Design review: a minibinder against Weissella biotin carboxyl carrier protein

Target, the biotin carboxyl carrier protein of acetyl-CoA carboxylase: MDFSLADIQALMRDFENSSLREFKLDTDDTHLYLNKNEAQTTPVYQATTVDTPVTVDETLTITAPLVGTLYLASKPGVANFKQVGDPVSIGETVAIIESMKLMTEVHSEVAGTIVAINAENEAVVGYDDVLFTVQPN

Starting binder, 82 residues: GSYSPEELKKLERELMELLDELIEKYKKDPEFAHLFEDPEFEKELRKDFREFIELVKALGGKPIERAKKEARYLVKQYLAAQ

This is the structural model for those sequences.
């Protein structure tokens, strides 16, 4: 699916109305760089073409941010942070990963309902390993 | 699909070389230099860093540039937590 002029205009309006920080013109020696208010934005606006239709499950994942030993609870004998069926909010701690004696909290970047816990307590996990599967609301 | 034992030894060697570089960098950093006044601190850092390497190897290895990125992050956090 091609981008229409209307799609481009909507993108530009969203850039102006959102906290988008940057727009880049892609030439070898000429760069048009737009930076608004010097505040950073995380533009979620992505022009999604339909050349790859979404035929997979509408689930999201929470992945490991680094290699380490996974803990699903804050300490032994305590209930897990999350169980299948639990809601999860953005920013919420769902696990801890230990590496080099450092305990790193895994915070969800997605919201929804936990539909699977894809890793076991005390398992060694690697970067980008799927830890949780989340059904968005 | 894991790295061979020879590839894992090379990965370990490169990560230990990176640690040497980071230690020299942080010995010159005013925020962290004082930690290295105790020679036992460096020994403990090296011991804990080897444990990180063993986790990487237990997962079958990984691309060296990814491993280096994680190593740099972890060493900095390790120092900041002291």
């Amino acid at each position: 699916m091609d981008f229409s002029l209307a799609d481009i205009q909507a993108l530009m309006r969203d850039f102006e109305n959102s906290s988008l920080r940057e727009f880049k013109l892609d030439t070898d020696d000429t760069h048009l760089y737009l930076n608004k208010n010097e505040a950073q934005t995380t533009p979620v606006y992505q022009a999604t073409t339909v050349d790859t239709p979404v035929t997979v499950d509408e689930t999201l994942t929470i992945t490991a941010p680094l290699v380490g030993t996974l803990y699903l609870a804050s300490k032994p004998g305590v209930a897990n942070f999350k169980q299948v069926g639990d809601p999860v909010s953005i920013g919420e701690t769902v696990a801890i990963i230990e590496s080099m004696k450092l305990m790193t909290e895994v915070h969800s970047e997605v919201a929804g309902t936990i539909v699977a816990i894809n890793a076991e307590n005390e398992a060694v996990v690697g970067y980008d390993d799927v830890l949780f599967t989340v059904q968005p609301n | 699909g894991s790295y061979s034992p020879e590839e894992l030894k090379k990965l370990e060697r490169e990560l230990m070389e990176l640690l040497d570089e980071l230690i020299e960098k942080y010995k010159k950093d005013p925020e962290f230099a004082h930690l290295f006044e105790d020679p036992e601190f460096e020994k403990e850092l090296r011991k804990d860093f080897r444990e990180f390497i063993e986790l990487v190897k237990a997962l079958g290895g990984k691309p060296i540039e990814r491993a280096k990125k994680e190593a740099r992050y972890l060493v900095k956090q390790y120092l900041a937590a002291q």

The target site comprised Leu66 to Thr69, Glu98 to Leu102, and a stretch from Val124 to Asp129. It was largely hydrophobic, with Met100 and the charged Lys101 together in a loop. The binder faced it with helices 3 and 4 and their connecting loop. All structures and binding outcomes here were computed, not measured. Each mutant was compared with the parent sequence, meaning the best design up to that point, and all edits were to the binder.

1. Leu55Ile/Arg66Leu changed a helix 3 leucine that lay against target Gly68 and Val124, and a helix 4 arginine that rested on target Tyr127. Predicted binding deteriorated, and the edits were dropped. Ile55 kept only Val124, and the new leucine had no stable contact, although binder Glu70 picked up Tyr127. Branching nearer the backbone at 55, or shorter reach at 66, may have loosened the fit.

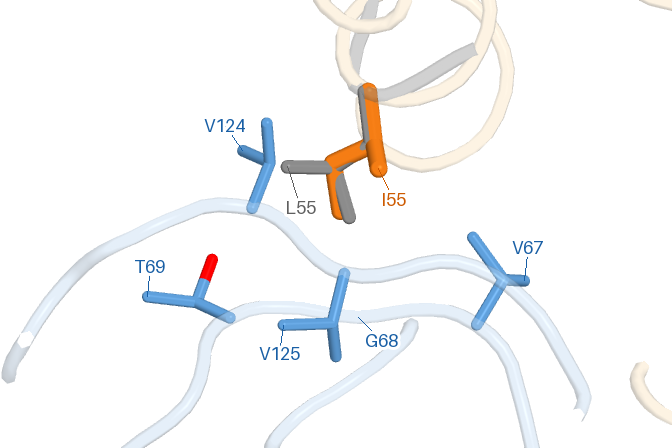
Leu55Ile near target Gly68 and Val124, with the old binder overlaid on the new pose, the old side chain gray, the new orange and target residues blue. Throughout, dashed lines are the polar contacts of just the one model drawn; some don't hold up in repeat predictions, and the text doesn't count them.

2. Lys47Asp/Tyr78Asp replaced a helix 3 lysine close to the like charge of target Lys101, and a helix 4 tyrosine that covered target Met100. The mutant was computed to be strongly affinity-reducing and was discarded. Asp47 found no lasting partner, and Asp78 only grazed target Leu102. Uncovering the methionine probably outweighed any relief of repulsion.

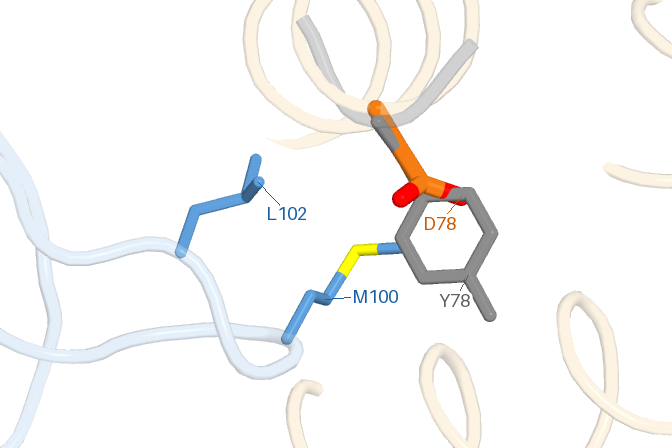
Tyr78Asp beside target Met100 and Leu102.

3. Phe52Asn/Leu74Phe altered two neighbours of target Met100: Phe52 in helix 3 also touched target Val67, and Leu74 in helix 4 also touched target Leu66 and Ser99. The variant was predicted to be far less able to bind and was not kept. Asn52 made only faint contact, while Phe74 traded Ser99 for target Leu102. Binder Phe49 and Tyr78 both lost Met100, suggesting a disrupted hydrophobic pocket.

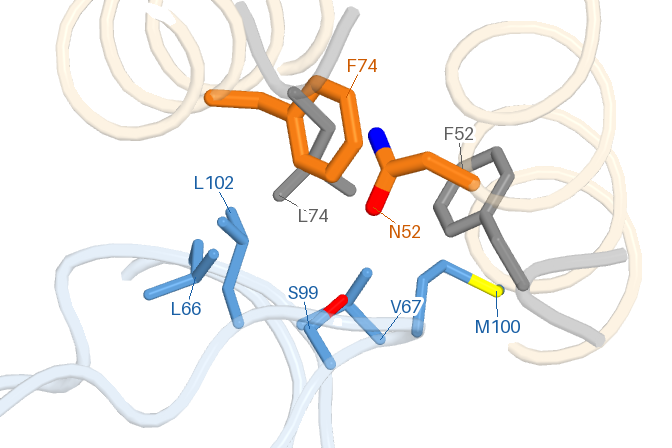
Phe52Asn/Leu74Phe around target Leu66, Val67 and Met100.

4. Glu70Ile/Tyr78Trp edited helix 4 where it met target Val67 and Met100, respectively. Modelled binding weakened, so the parent sequence stood. Ile70 lay against target Leu66 and Tyr127, and Trp78 against Met100 and Leu102, but binder Tyr73 lost target Leu66. The added hydrophobic surface may have displaced existing packing.

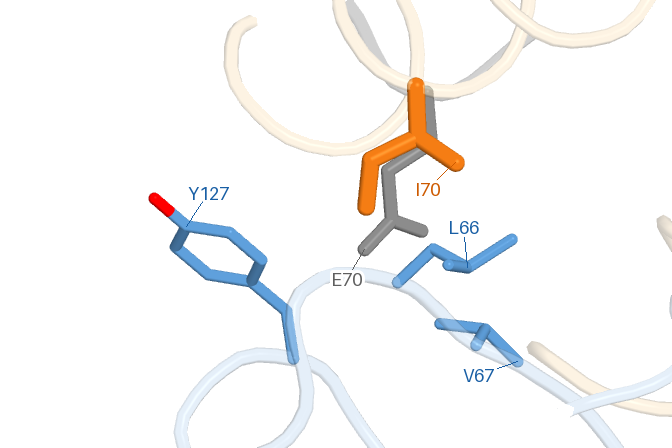
Glu70Ile with target Leu66, Val67 and Tyr127.

5. Leu45Phe/Asp48Trp put aromatic rings into helix 3, where Leu45 had brushed target Met100 and Asp48 had formed a salt bridge with target Lys101. The prediction classed this mutant as strongly affinity-reducing, and it was set aside. It could not be placed reliably on the target, leaving the lost charge pair and added bulk as possible causes only.

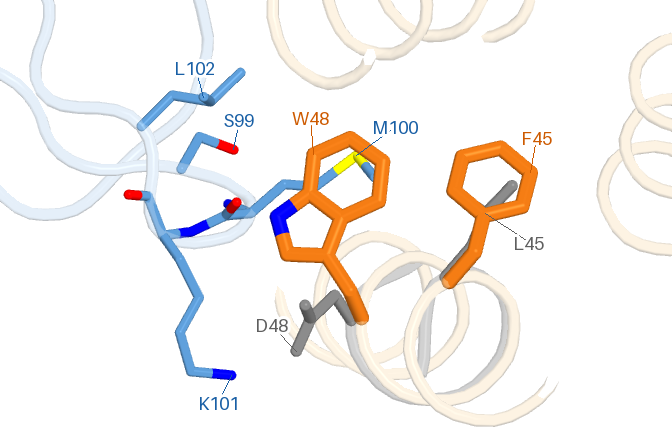
Leu45Phe/Asp48Trp overlaid on the earlier design's pose, near target Met100 and Lys101.

6. Glu51Lys/Gly60Arg reversed a helix 3 charge that paired with target Lys101 and replaced a loop glycine that had no regular target contact. The variant was predicted to be better able to bind and became the parent sequence. Neither new side chain engaged the target steadily. Instead, binder Glu44 took up a salt bridge with Lys101, and binder Lys62 hydrogen-bonded to the backbone of target Tyr127, while binder Tyr73 lost target Leu66. The benefit was probably indirect and could not be assigned to either edit.

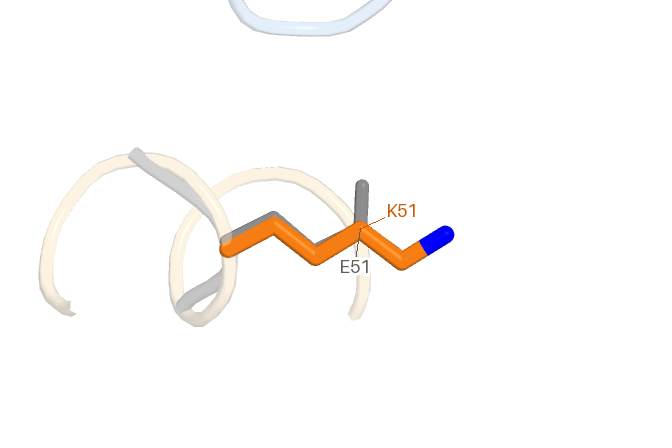
Glu51Lys, with the old binder overlaid on the new pose and no target residue near enough to draw.

7. Leu45Met/Phe52Asn changed the leucine at the edge of target Met100 and the ring lying on target Val67 and Met100. Predicted binding deteriorated sharply, and neither edit was retained. Met45 remained marginal, while Asn52 kept Met100 but lost Val67. A small polar amide seemed a poor substitute for a ring spanning both hydrophobic residues.

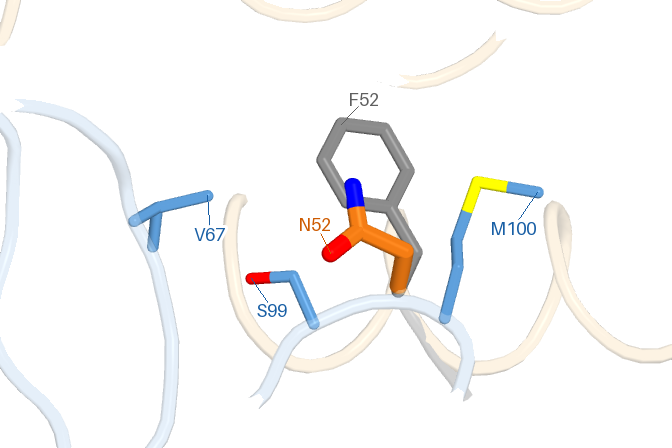
Phe52Asn with target Val67, Ser99 and Met100.

8. Leu55Gly/Tyr78Trp removed the side chain facing target Gly68 and Val124 and enlarged the ring on target Met100. The computed classification was strongly affinity-reducing, and the parent sequence stayed. Trp78 held Met100 and hydrogen-bonded to its backbone, but Gly55 scarcely reached the target. Glycine probably left a gap and may also have destabilized helix 3.

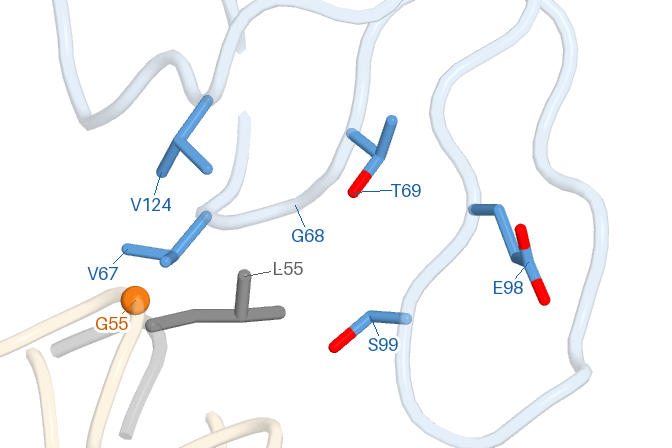
Leu55Gly opposite target Val67, Gly68 and Val124.

9. Leu74Gln/Tyr78Glu placed polar groups where both old residues had touched target Met100, and Leu74 also target Leu66 and Ser99. The mutant was predicted to be much less able to bind and was dropped. No dependable binding orientation emerged. An amide and an acid would plausibly pay a high cost to shed water against methionine.

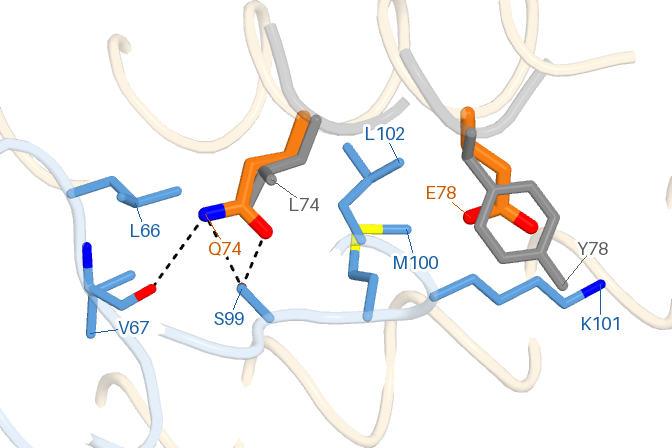
Leu74Gln/Tyr78Glu with target Leu66, Ser99, Met100 and Leu102.

10. Leu55Tyr/Gln77Tyr replaced the leucine on target Gly68 and Val124 and a helix 4 glutamine that skimmed target Leu102. Modelled binding fell steeply, and the edits were discarded. Tyr55 added a hydrogen bond to target Thr69, and Tyr77 settled against Leu102. However, binder Lys62 and Glu70 lost their hydrogen bonds to the target backbone at Tyr127 and Val67, respectively, perhaps because the larger rings shifted the binder.

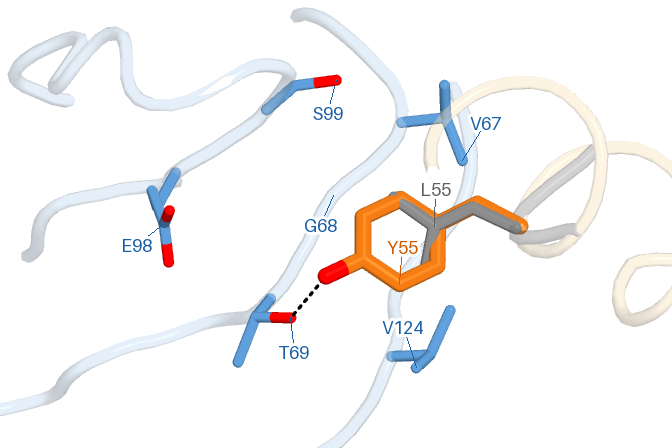
Leu55Tyr near target Gly68, Thr69 and Val124, with the old binder overlaid on the new pose.

11. Gly1Leu/Phe49Met changed the N-terminal residue, which had no persistent target contact, and a helix 3 ring against target Met100. The mutant was classed as affinity-reducing in the prediction and was not carried forward. Leu1 stayed unengaged, Met49 still met Met100, and binder Val56 gained target Val67. These contacts did not explain the decline.

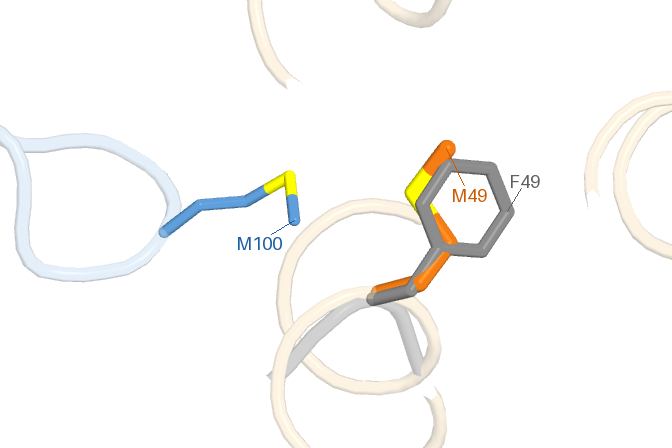
Phe49Met beside target Met100.

12. Val56Ile/Leu74Phe enlarged a helix 3 valine that only just reached target Val67, and the leucine on target Leu66, Ser99 and Met100. The variant was expected to be far less able to bind, leaving the parent sequence unchanged. Its placement on the target was uncertain, so crowding was a plausible but unconfirmed cause.

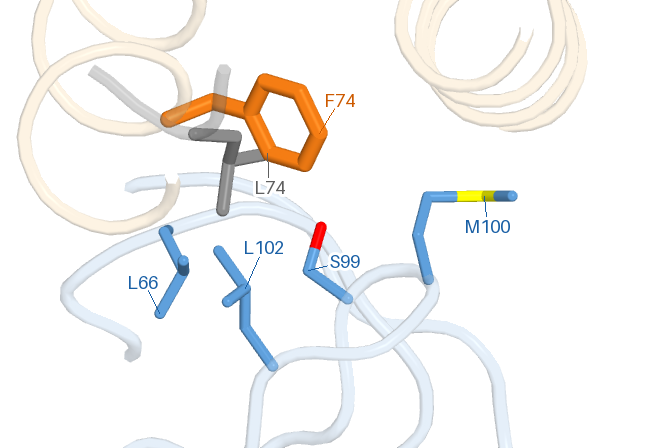
Leu74Phe with target Leu66, Ser99, Met100 and Leu102.

13. Lys62Arg/Leu74Ile altered that same leucine and the loop lysine, which bonded to the backbone of target Tyr127 and paired with target Asp129. Predicted binding deteriorated, and both edits were dropped. Arg62 kept the salt bridge but lost the backbone bond, Ile74 retained only target Met100, and binder Glu70 lost target Leu66. Side-chain shape apparently mattered even with charge and hydrophobicity preserved.

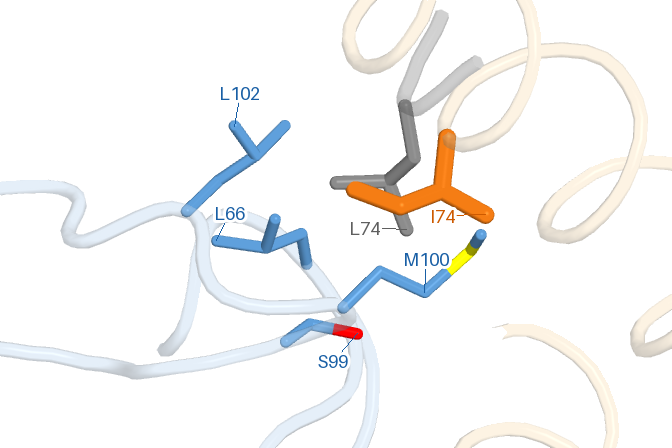
Leu74Ile near target Leu66, Ser99 and Met100.

14. Leu59Val/Arg66Gln shortened a loop residue seated among target Val67, Val124, Val125 and Gly126, and neutralized the arginine on target Tyr127. The mutant was computed to be affinity-enhancing and became the parent sequence. Both new residues kept those partners, while binder Leu55 gained target Ser99 and binder Lys62 gained target Gly126. Smaller side chains may have allowed closer seating, though neither edit was tested alone.

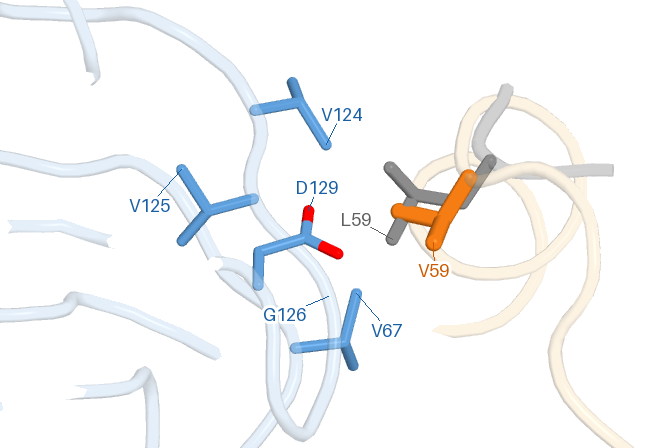
Leu59Val among target Val67, Val124, Val125 and Gly126.

15. Leu55Phe/Ala81Ile enlarged the leucine now on target Ser99 and Val124, and a helix 4 alanine at the fringe of target Leu102. The variant was predicted to be less able to bind and was set aside. Phe55 exchanged Ser99 for target Val67 and Gly68, and Ile81 reached Leu102, but binder Lys62 lost target Gly126. The extra bulk may have undone the closer seating.

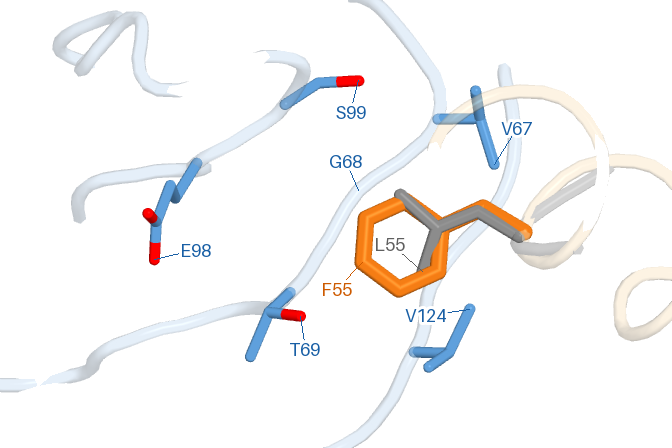
Leu55Phe with target Val67, Gly68, Ser99 and Val124.

16. Glu44Leu/Leu55Tyr replaced the helix 3 glutamate paired with target Lys101 and the leucine against target Ser99 and Val124. Computed binding declined, and the parent sequence stood. Tyr55 spread onto target Val67, Gly68 and Thr69 and hydrogen-bonded to Thr69 and Glu98, whereas Leu44 hardly met Lys101. The lost salt bridge, the larger ring or both could have been responsible.

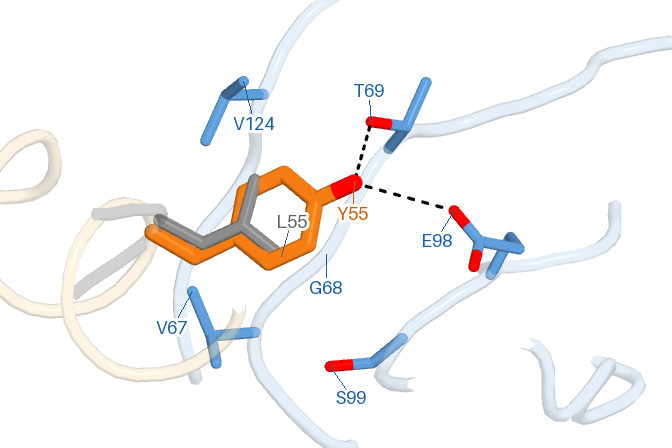
Leu55Tyr with target Thr69, Glu98, Ser99 and Val124.

17. Phe52Arg/Lys62Leu replaced the ring on target Val67 and Met100 and the lysine engaging target Gly126, Tyr127 and Asp129. The predicted classification was affinity-reducing, and the mutant was not kept. Arg52 held Met100 and hydrogen-bonded to target Ser99 and the Val67 backbone. Leu62 touched Val67 and Tyr127 but could not supply the lysine's polar bonds. The new contacts probably failed to repay that loss or the cost of partly burying a charge.

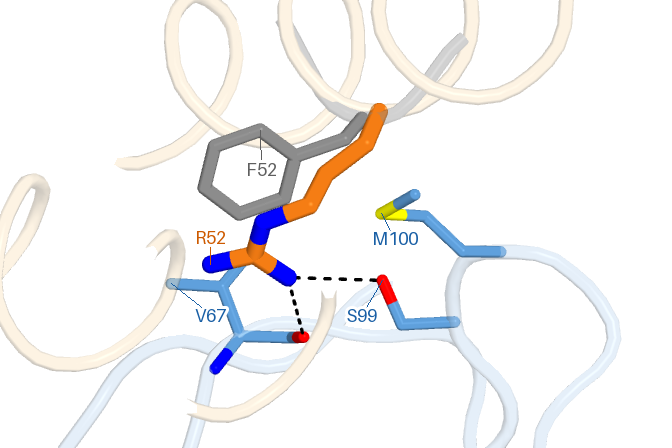
Phe52Arg beside target Val67, Ser99 and Met100.

18. Phe52Leu/Leu74Arg changed the same ring and the leucine on target Leu66, Ser99 and Met100. The variant was modelled as less able to bind and was discarded. Leu52 lost target Val67. Arg74 lay along target Leu66, Met100 and Leu102, hydrogen-bonding to Ser99, Thr104 and the Leu102 backbone. Those bonds may not have offset reduced packing at 52 and a charge in hydrophobic surroundings.

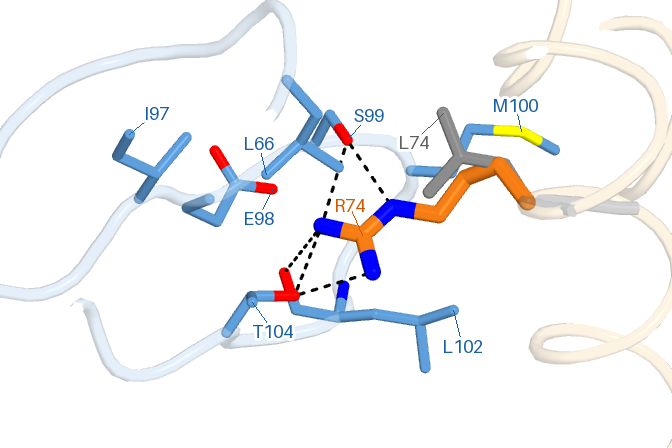
Leu74Arg with target Leu66, Ser99, Met100, Leu102 and Thr104.

The best design was mutant 14, which carried Glu51Lys/Leu59Val/Gly60Arg/Arg66Gln. It was predicted to bind far better than the starting binder, with a confidently modelled interface.

Final sequence: GSYSPEELKKLERELMELLDELIEKYKKDPEFAHLFEDPEFEKELRKDFRKFIELVKAVRGKPIEQAKKEARYLVKQYLAAQ

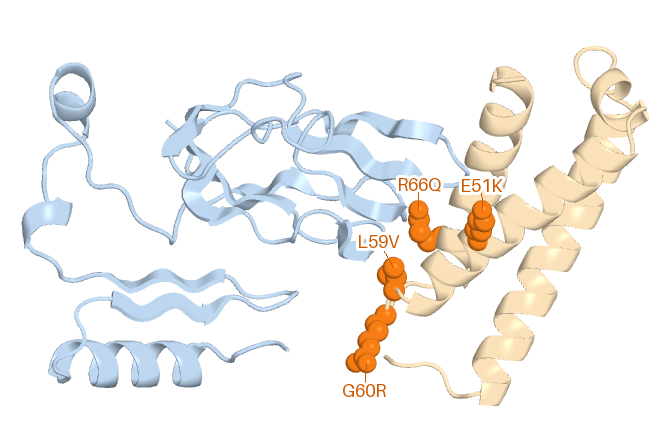
The whole final complex, with the target pale blue, the binder pale orange and side chains that differ from the start as orange spheres.

The predictions favored a hydrophobic pocket around target Met100, built from binder Phe49, Phe52, Leu74 and Tyr78, with Phe52 also reaching target Val67 and Leu74 reaching target Leu66. Near target Val124 they favored moderate aliphatic side chains, leucine at binder position 55 and valine at 59. Polar residues completed the interface: binder Glu44 and Asp48 paired with target Lys101, binder Lys62 engaged target Asp129 and the Tyr127 backbone, binder Gln66 rested on Tyr127, and binder Glu70 bonded to the backbone of target Val67.

Because edits came in pairs, preferences at single positions remained inferences. Within that limit, the predictions argued against polar or charged replacements in the methionine pocket, reshaping Leu74, shrinking or enlarging Leu55, and giving up the acids at 44 and 48 or the lysine at 62. Mutants that added hydrogen bonds or bulk while sacrificing existing contacts repeatedly fell behind in predicted binding.